Nanobody mutants against a response regulatory domain

An isoleucine near the start of a helix marks this site, a hydrophobic knob with a serine-bearing loop on one side and a glutamate on the other. The target is a response regulatory domain-containing protein, possibly just one domain of it, and the binder is a nanobody. All structures here are computed, and every effect reflects how a predicted interface is rated, with nothing measured.

Target: MDHVDHVMIVDDDREIRALAGNFLKKNGLAVTLAADGRQMRSLLESLSVDLIVLDIMMPGDDGLVLCRELRSGKPRRIPLLLLTARSDDMDRVIGLEMGADDYLVKPFSVIELLARLQALVRREPAGTTRLS

Starting nanobody: QVQLQESGGGLVQAGGSLRLSCAGSGRTSGLDIWAWFRQAPGKEREFVSSIFWSDGTTVYRDSVKGRFTIARDNAANAVYLQMNSLKPEDTAVYYCAAADSSTSEEYWGQGTQVTVSS

Predicted starting complex, target first:
Amino acid sequence: MDHVDHVMIVDDDREIRALAGNFLKKNGLAVTLAADGRQMRSLLESLSVDLIVLDIMMPGDDGLVLCRELRSGKPRRIPLLLLTARSDDMDRVIGLEMGADDYLVKPFSVIELLARLQALVRREPAGTTRLS
Amino acid sequence: QVQLQESGGGLVQAGGSLRLSCAGSGRTSGLDIWAWFRQAPGKEREFVSSIFWSDGTTVYRDSVKGRFTIARDNAANAVYLQMNSLKPEDTAVYYCAAADSSTSEEYWGQGTQVTVSS
């Protein structure tokens, strides 16, 4: 039984970090905020997280490069949700090839963010035909 | 103008059942995420359950899983929350919420009171 899932939000936009972070905390998640890839790497050296929300549109840090770093050499995959600027088929394909588990197009609702994160930590039984 | 209206709340004994309804009116065609939240006295509003309108995927808070069921009704443009095996801890104002995936607009209902007596 998962009592408190821990989410890291990596986004350079202070308003997005605050809005999403506060909403997720109020809804039963522990949250760590990182403003850039440097903070993300530093925090992951000392923290264990259950999910990562990663903005691929950050200046200076290419989110896709960070996504590849999160997947390289690790025996365990941390569920990863990418924030992207649009639902372009190419961006979606690139994200999946880099190992992301889901994506969310900006601008986004915190309700949708929470719903997608909860789905990633709570695998549904594979009993429906749409999951074949 | 999107409007969400909850109904079905009330007083029930522990172990009982209630069915909440949330009806949407206005431009609801873009609302892909529908959810129930609740707020107990002196507490922050918390997530209860959600449904993705397009594919029917459901998510539940751990404490209600197995007892609550969210469902959609396309014809009525509504979602329902069937609440079984109610406990005093489930006492709260229940809010319906929905989000438009294309505009990121969020809509909230006015809330309906659910009170579970021991």
């Amino acid at each position: 039984m998962d009592h408190v899932d821990h989410v890291m939000i990596v986004d350079d936009d202070r308003e997005i970090r605050a809005l999403a972070g506060n909403f997720l905390k109020k809804n039963g998640l522990a949250v760590t905020l990182a403003a850039d890839g440097r903070q993300m790497r530093s925090l992951l050296e000392s923290l264990s997280v259950d999910l990562i929300v990663l903005d691929i549109m950050m200046p200076g840090d290419d989110g896709l490069v960070l996504c590849r770093e999160l997947r390289s050499g690790k025996p365990r995959r941390i569920p990863l949700l990418l924030l992207t600027a649009r639902s372009d088929d190419m961006d979606r394909v690139i994200g999946l090839e880099m190992g992301a588990d889901d994506y969310l197009v900006k601008p986004f609702s915190v309700i949708e963010l929470l719903a997608r994160l909860q789905a990633l930590v709570r695998r549904e039984p594979a009993g429906t035909t749409r999951l074949s | 103008q999107v409007q969400l209206q909850e109904s079905g709340g009330g007083l029930v004994q522990a172990g009982g059942s209630l069915r909440l309804s949330c009806a949407g009116s206005g431009r609801t065609s873009g609302l892909d995420i529908w959810a129930w939240f609740r707020q107990a006295p002196g507490k922050e509003r918390e997530f209860v359950s959600s449904i993705f309108w397009s594919d029917g995927t459901t998510v539940y808070r751990d404490s209600v899983k197995g007892r609550f069921t969210i469902a959609r009704d396309n014809a009525a443009n509504a979602v329902y929350l069937q609440m079984n095996s109610l406990k005093p801890e489930d006492t709260a104002v229940y809010y319906c919420a929905a989000a438009d995936s294309s505009t990121s607009e969020e809509y909230w209902g006015q809330g309906t009171q659910v009170t579970v007596s021991s």

Numbering runs sequentially along each chain, without an antibody scheme. The knob is target Ile111, flanked by the Pro107 to Ser109 loop and by Glu112, and its helix continues through Ala115, Gln118 and Ala119 to Arg122. The binder's CDR3 meets the loop and the helix's start, CDR2 covers the middle, and the framework reaches Arg122 and a neighboring helix. All mutations are in the binder.

The first mutant is Ser101His, in CDR3, where the serine hydrogen-bonds to target Glu112. Its predicted engagement with the target intensifies greatly. Histidine keeps the bond and also packs against Glu112, though binder Ser104 loses touch with target Pro107. The ring probably helps by adding contact surface while still serving as a donor. This becomes the best design so far.

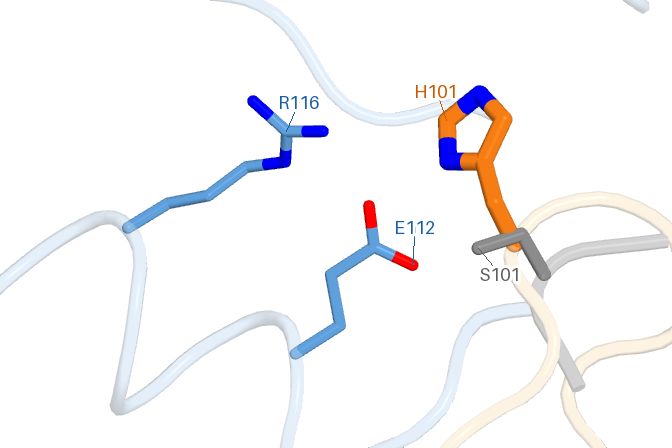
Ser101His beside target Glu112 and Arg116, with the old side chain gray, the new one orange and target residues blue. Each close-up shows one of several predicted models, with close polar atoms joined by dashes; the description keeps to bonds found in a majority of the models.

Ile33Met/Ser50Asp changes a CDR1 isoleucine resting on target Glu112 and a CDR2 serine that grazes target Ala115. When the pair is modeled, the complex is strongly destabilized. No reliable pose emerges. Burying an aspartate beside alanine could be costly, but either mutation may be responsible.

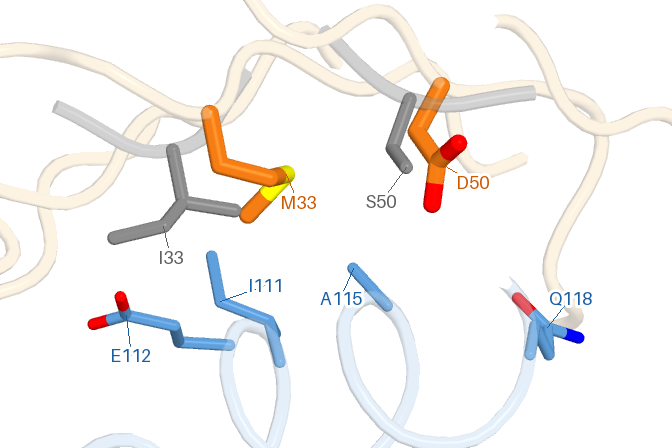
Ile33Met/Ser50Asp with target Ile111, Glu112, Ala115 and Gln118.

Ser50Phe/Glu106Leu alters the same serine and a CDR3 glutamate that hydrogen-bonds to target Ser109 and the Val110 backbone while packing on Ser109 and Ile111. As a result, much predicted affinity is lost. The model cannot place the binder with confidence. Leucine cannot accept those hydrogen bonds, and phenylalanine may crowd the helix.

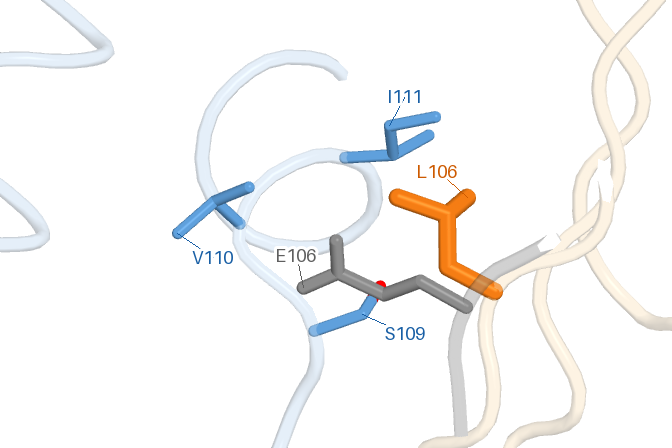
Glu106Leu with target Ser109, Val110 and Ile111.

Ala97Val/Asp100Arg changes CDR3 residues that contribute little: the alanine brushes target Ile111, and the aspartate has no lasting contact. Versus the best design so far, it is predicted to bind about equally well. Val97 packs on Ile111 and Arg100 only skims Glu112. Binder Ile33 and Phe52 gain packing and His101 bonds to target Arg116, but His101 and Ser104 lose packing. These shifts may cancel, and the pair is not kept.

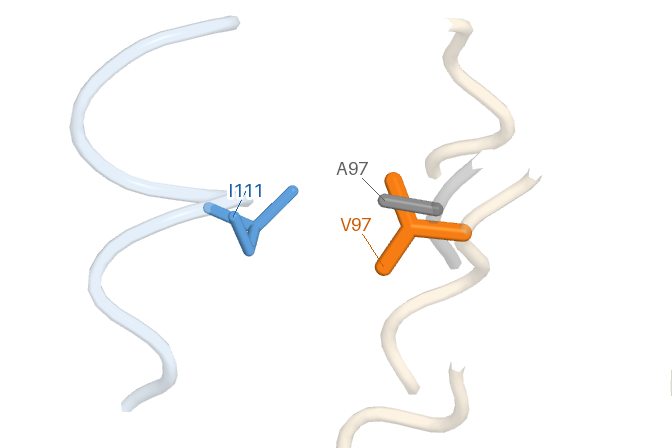
Ala97Val beside target Ile111.

Phe52Thr/Ser104Met replaces a CDR2 ring lying on target Ala115 and Arg116 and a CDR3 serine touching target Phe108. This mutant's engagement likely fades. Met104 still meets Phe108, but Thr52 makes no steady contact, binder Glu106 lets go of Ser109, and Val59 leaves Gln118. Binder Phe47 picks up Ala115, apparently too little to compensate.

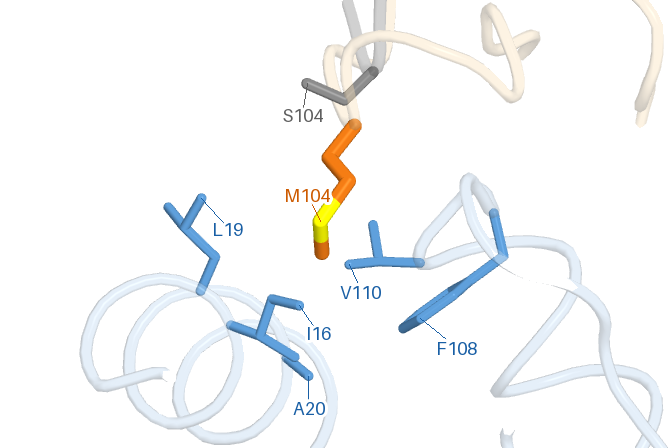
Ser104Met, with the old binder laid onto the new pose, and target Ile16, Leu19, Ala20, Phe108 and Val110.

Phe52Ile/Ser104Met revisits those contacts, with isoleucine in place of the ring over Ala115 and Arg116. In the model, the complex is severely destabilized. The pose is uncertain. Hydrophobicity alone may not replace a broad aromatic face, although the methionine's share is unknown.

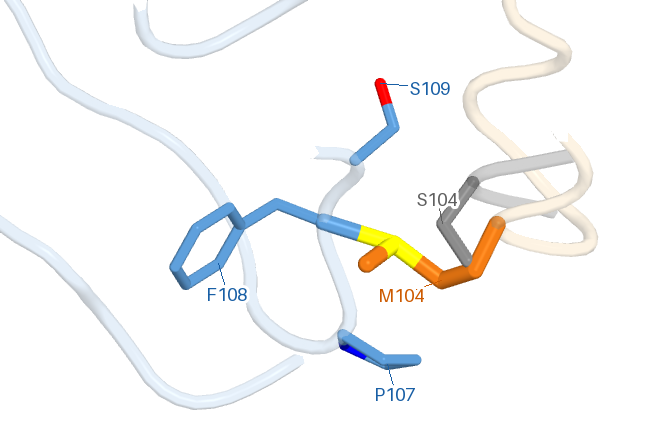
Ser104Met with target Pro107, Phe108 and Ser109.

Ser50Ile/Ser104Asn changes the serines next to target Ala115 and Phe108. With these mutations, predicted affinity is gained. Ile50 packs on Ala115 and Gln118, while Asn104 keeps the Phe108 contact and hydrogen-bonds to the Pro107 backbone. In the framework, Arg45 forms a backbone bond with target Gly28, Ser63 bonds to target Asp2, and Phe47 trades target Leu114 for Arg122. Filling a gap over the helix and satisfying a loop backbone group could both help. The pair joins His101 in the best design so far.

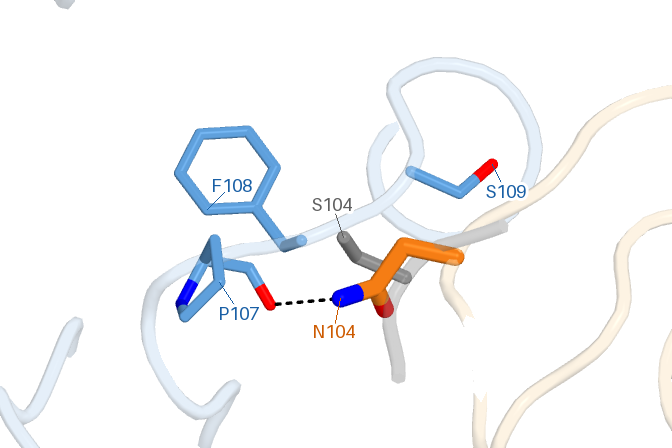
Ser104Asn with target Pro107, Phe108 and Ser109.

Glu106Trp/Tyr107Gln replaces the glutamate bonded to target Ser109 and Val110, plus a CDR3 tyrosine at the fringe of Ile111. Against the best design so far, it is expected to bind far worse. No dependable pose results. Tryptophan is bulky and lacks the carboxylate oxygens, which probably matters, though the tyrosine may also support CDR3.

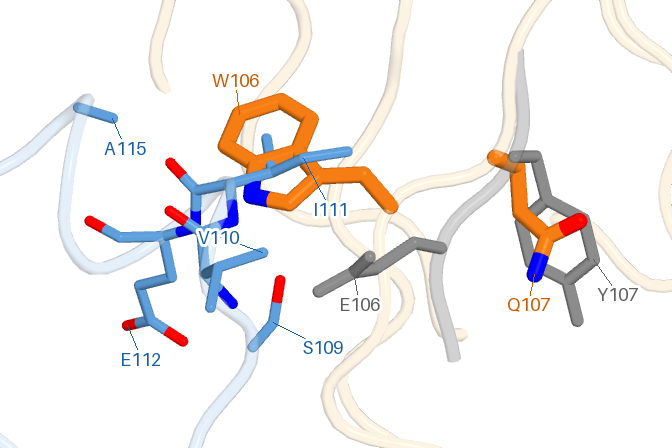
Glu106Trp/Tyr107Gln, laid onto the earlier design's pose, with target Ser109, Val110, Ile111, Glu112 and Ala115.

Ala99Ile/His101Arg enlarges a CDR3 alanine now packed on target Ile111 and the histidine bonded to Glu112. The mutant's engagement likely fades sharply. Its placement is unresolved. Arginine could in principle pair with Glu112, but target Arg116 is nearby, and isoleucine may not fit against Ile111.

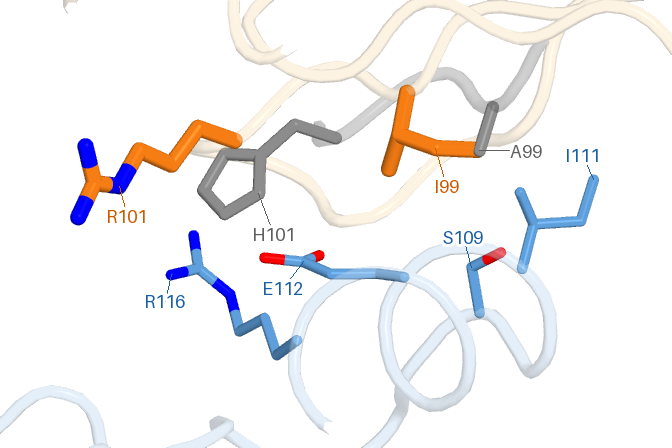
Ala99Ile/His101Arg with target Ser109, Ile111, Glu112 and Arg116.

Phe52Thr, this time alone, removes the ring from target Ala115 and Arg116. When it is modeled, the complex is greatly destabilized. No trustworthy pose remains. The loss belongs to this one mutation, and suggests that threonine is too small to cover that stretch of helix.

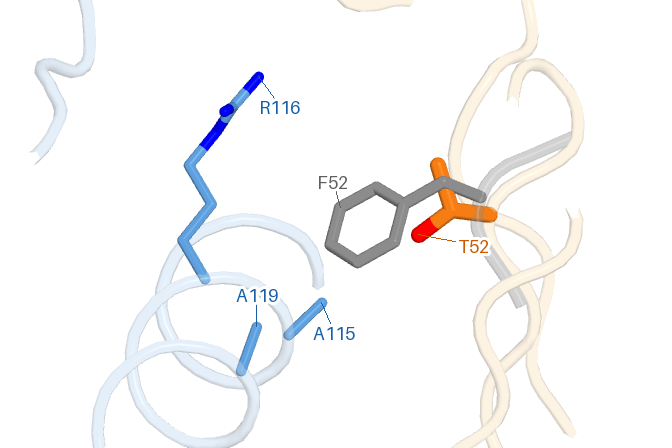
Phe52Thr with target Ala115, Arg116 and Ala119.

Phe52Gln/Ala99Val changes the same ring and the alanine against target Ile111. The predicted result is a large loss of affinity. The binder finds no convincing position. Losing the aromatic face could suffice to explain this, so the valine's effect stays unclear.

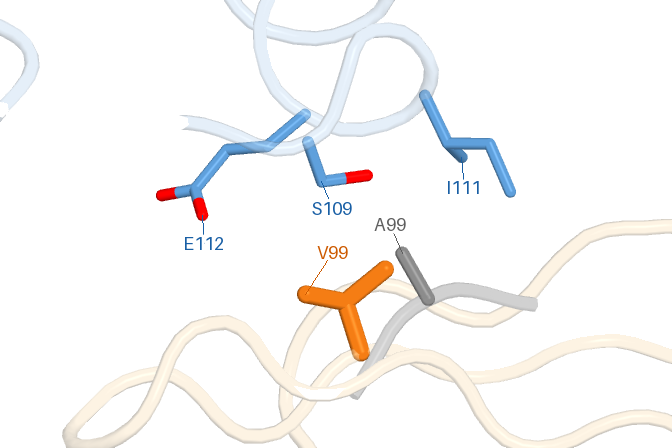
Ala99Val with target Ser109, Ile111 and Glu112.

Ile33Met alone swaps the branched side chain on target Glu112 for a longer, flexible one. Compared with the best design so far, it is predicted to bind much worse. There is no settled pose to inspect, but isoleucine's compact shape may matter. Met33 could therefore account for the earlier Ile33Met/Ser50Asp result without the aspartate.

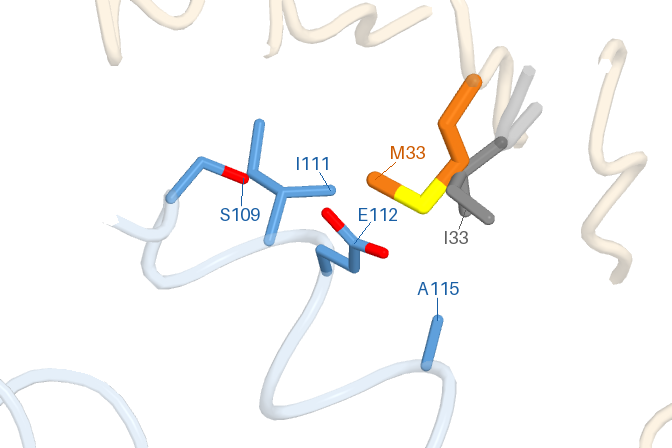
Ile33Met with target Ser109, Ile111, Glu112 and Ala115.

Phe52Arg/His101Ser replaces the ring on target Ala115 and Arg116 and restores the original serine opposite Glu112. Engagement likely weakens a great deal. The pose shifts: Arg52 forms a salt bridge with Glu112 but sits near the like charge of Arg116, and Ser101 moves onto Phe108 and Ser109. Binder Ile33 and Phe37 gain packing on Ile111, while framework contacts with target Asn27, Gly28 and Arg122 disappear. The salt bridge seems a poor exchange for the earlier fit.

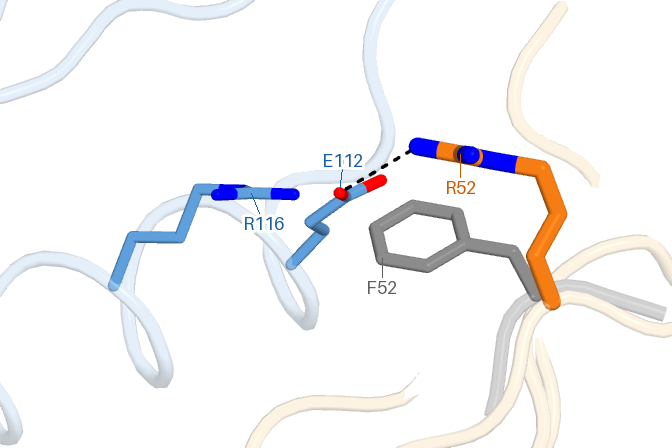
Phe52Arg, with the old binder laid onto the new pose, and target Glu112 and Arg116.

Val59Gln alters a CDR2 valine packed on target Gln118 and Ala119. The modeled complex is heavily destabilized. The pose becomes unreliable, perhaps because a longer, polar side chain does not suit this close contact.

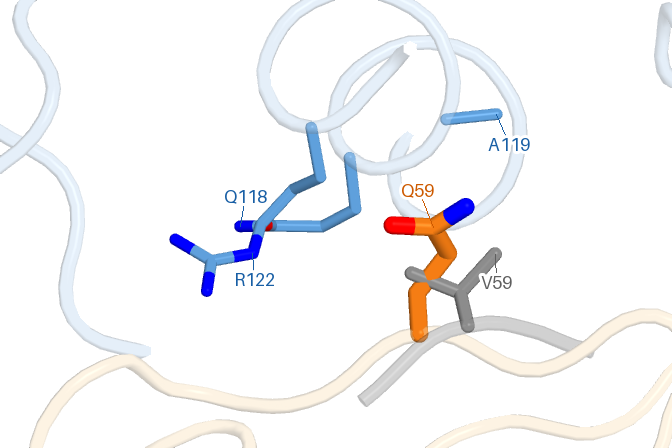
Val59Gln with target Gln118, Ala119 and Arg122.

Val59Leu keeps that contact with Gln118 and Ala119 hydrophobic and adds one carbon. As a result, predicted affinity drops steeply. Leu59 still packs on both and binder Ile33 gains Ala115, but Phe52 loses Arg116 and Glu106 loses its bond to the Val110 backbone. These changes hardly explain so large a drop. Since glutamine is also longer than valine, limited room is a plausible cause.

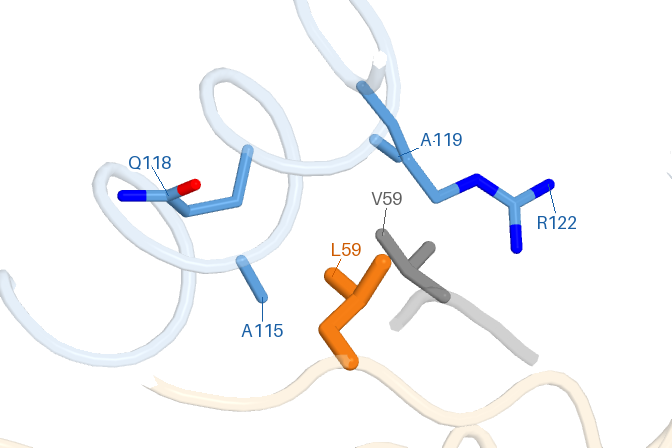
Val59Leu with target Ala115, Gln118, Ala119 and Arg122.

Asn104Trp/Glu106Tyr puts aromatics in place of the CDR3 residues that hydrogen-bond to target Pro107, Ser109 and Val110. Relative to the best design so far, it is computed to bind far worse. The model offers no firm pose. Large rings probably cannot reproduce the close polar fit along this loop.

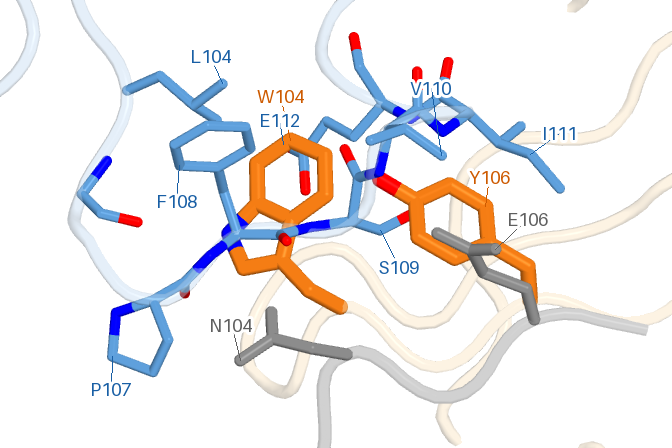
Asn104Trp/Glu106Tyr, laid onto the earlier design's pose, with target residues including Pro107, Phe108, Ser109, Val110 and Ile111.

Phe52Trp/Glu106Asp enlarges the ring on target Ala115 and Arg116 and shortens the acid that meets Ser109, Val110 and Ile111. This mutant's engagement likely intensifies. Trp52 packs on Ala115, as binder Ile33 now does too, and Asp106 keeps the Ser109 bond and Ile111 packing. The Arg116 and Val110 contacts go, as does the bond from His101 to Glu112, so the contacts do not readily explain the gain. Both mutations preserve their position's chemistry, neither can be credited alone, and both are kept.

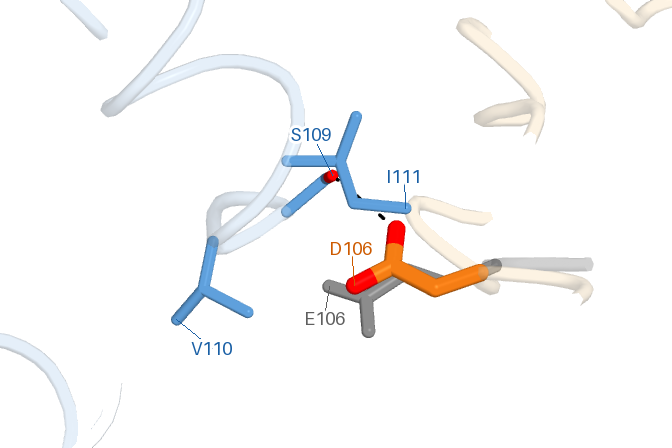
Glu106Asp with target Ser109, Val110 and Ile111.

The best design overall is Ser50Ile/Phe52Trp/Ser101His/Ser104Asn/Glu106Asp. It is predicted to bind far better than the starting nanobody, with a confidently modeled interface.

Final nanobody: QVQLQESGGGLVQAGGSLRLSCAGSGRTSGLDIWAWFRQAPGKEREFVSIIWWSDGTTVYRDSVKGRFTIARDNAANAVYLQMNSLKPEDTAVYYCAAADHSTNEDYWGQGTQVTVSS

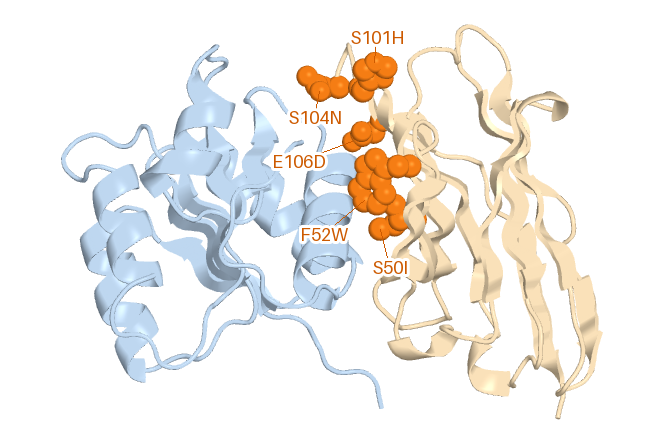
The final complex, with the target pale blue, the binder pale orange and side chains that differ from the start as orange spheres.

The predictions favor closely fitted hydrophobic cover for the target's helix: binder Ile33 on Glu112 and Ala115, Ile50 on Ala115 and Gln118, an aromatic at 52 over Ala115, and Val59 on Gln118 and Ala119. Binder Ala99 and Trp108 meet the Ile111 knob. Along the target's loop they favor compact polar groups, with Asn104 bonding to the Pro107 backbone and an acid at 106 bonding to Ser109. Histidine at 101 gives a large predicted gain by itself, although its Glu112 bond is absent from the final model. The framework completes the interface, with Phe37 and Arg45 at target Asn27, Phe47 on Gln118 and Arg122, and salt bridges from Arg61 to target Asp2 and Asp62 to target Arg122.

The predictions argue most directly against methionine at 33, a longer side chain at 59 and loss of the ring at 52. Bulky or hydrophobic replacements at 104 and 106, and larger residues at 99, also look unfavorable, though they appear only alongside other mutations.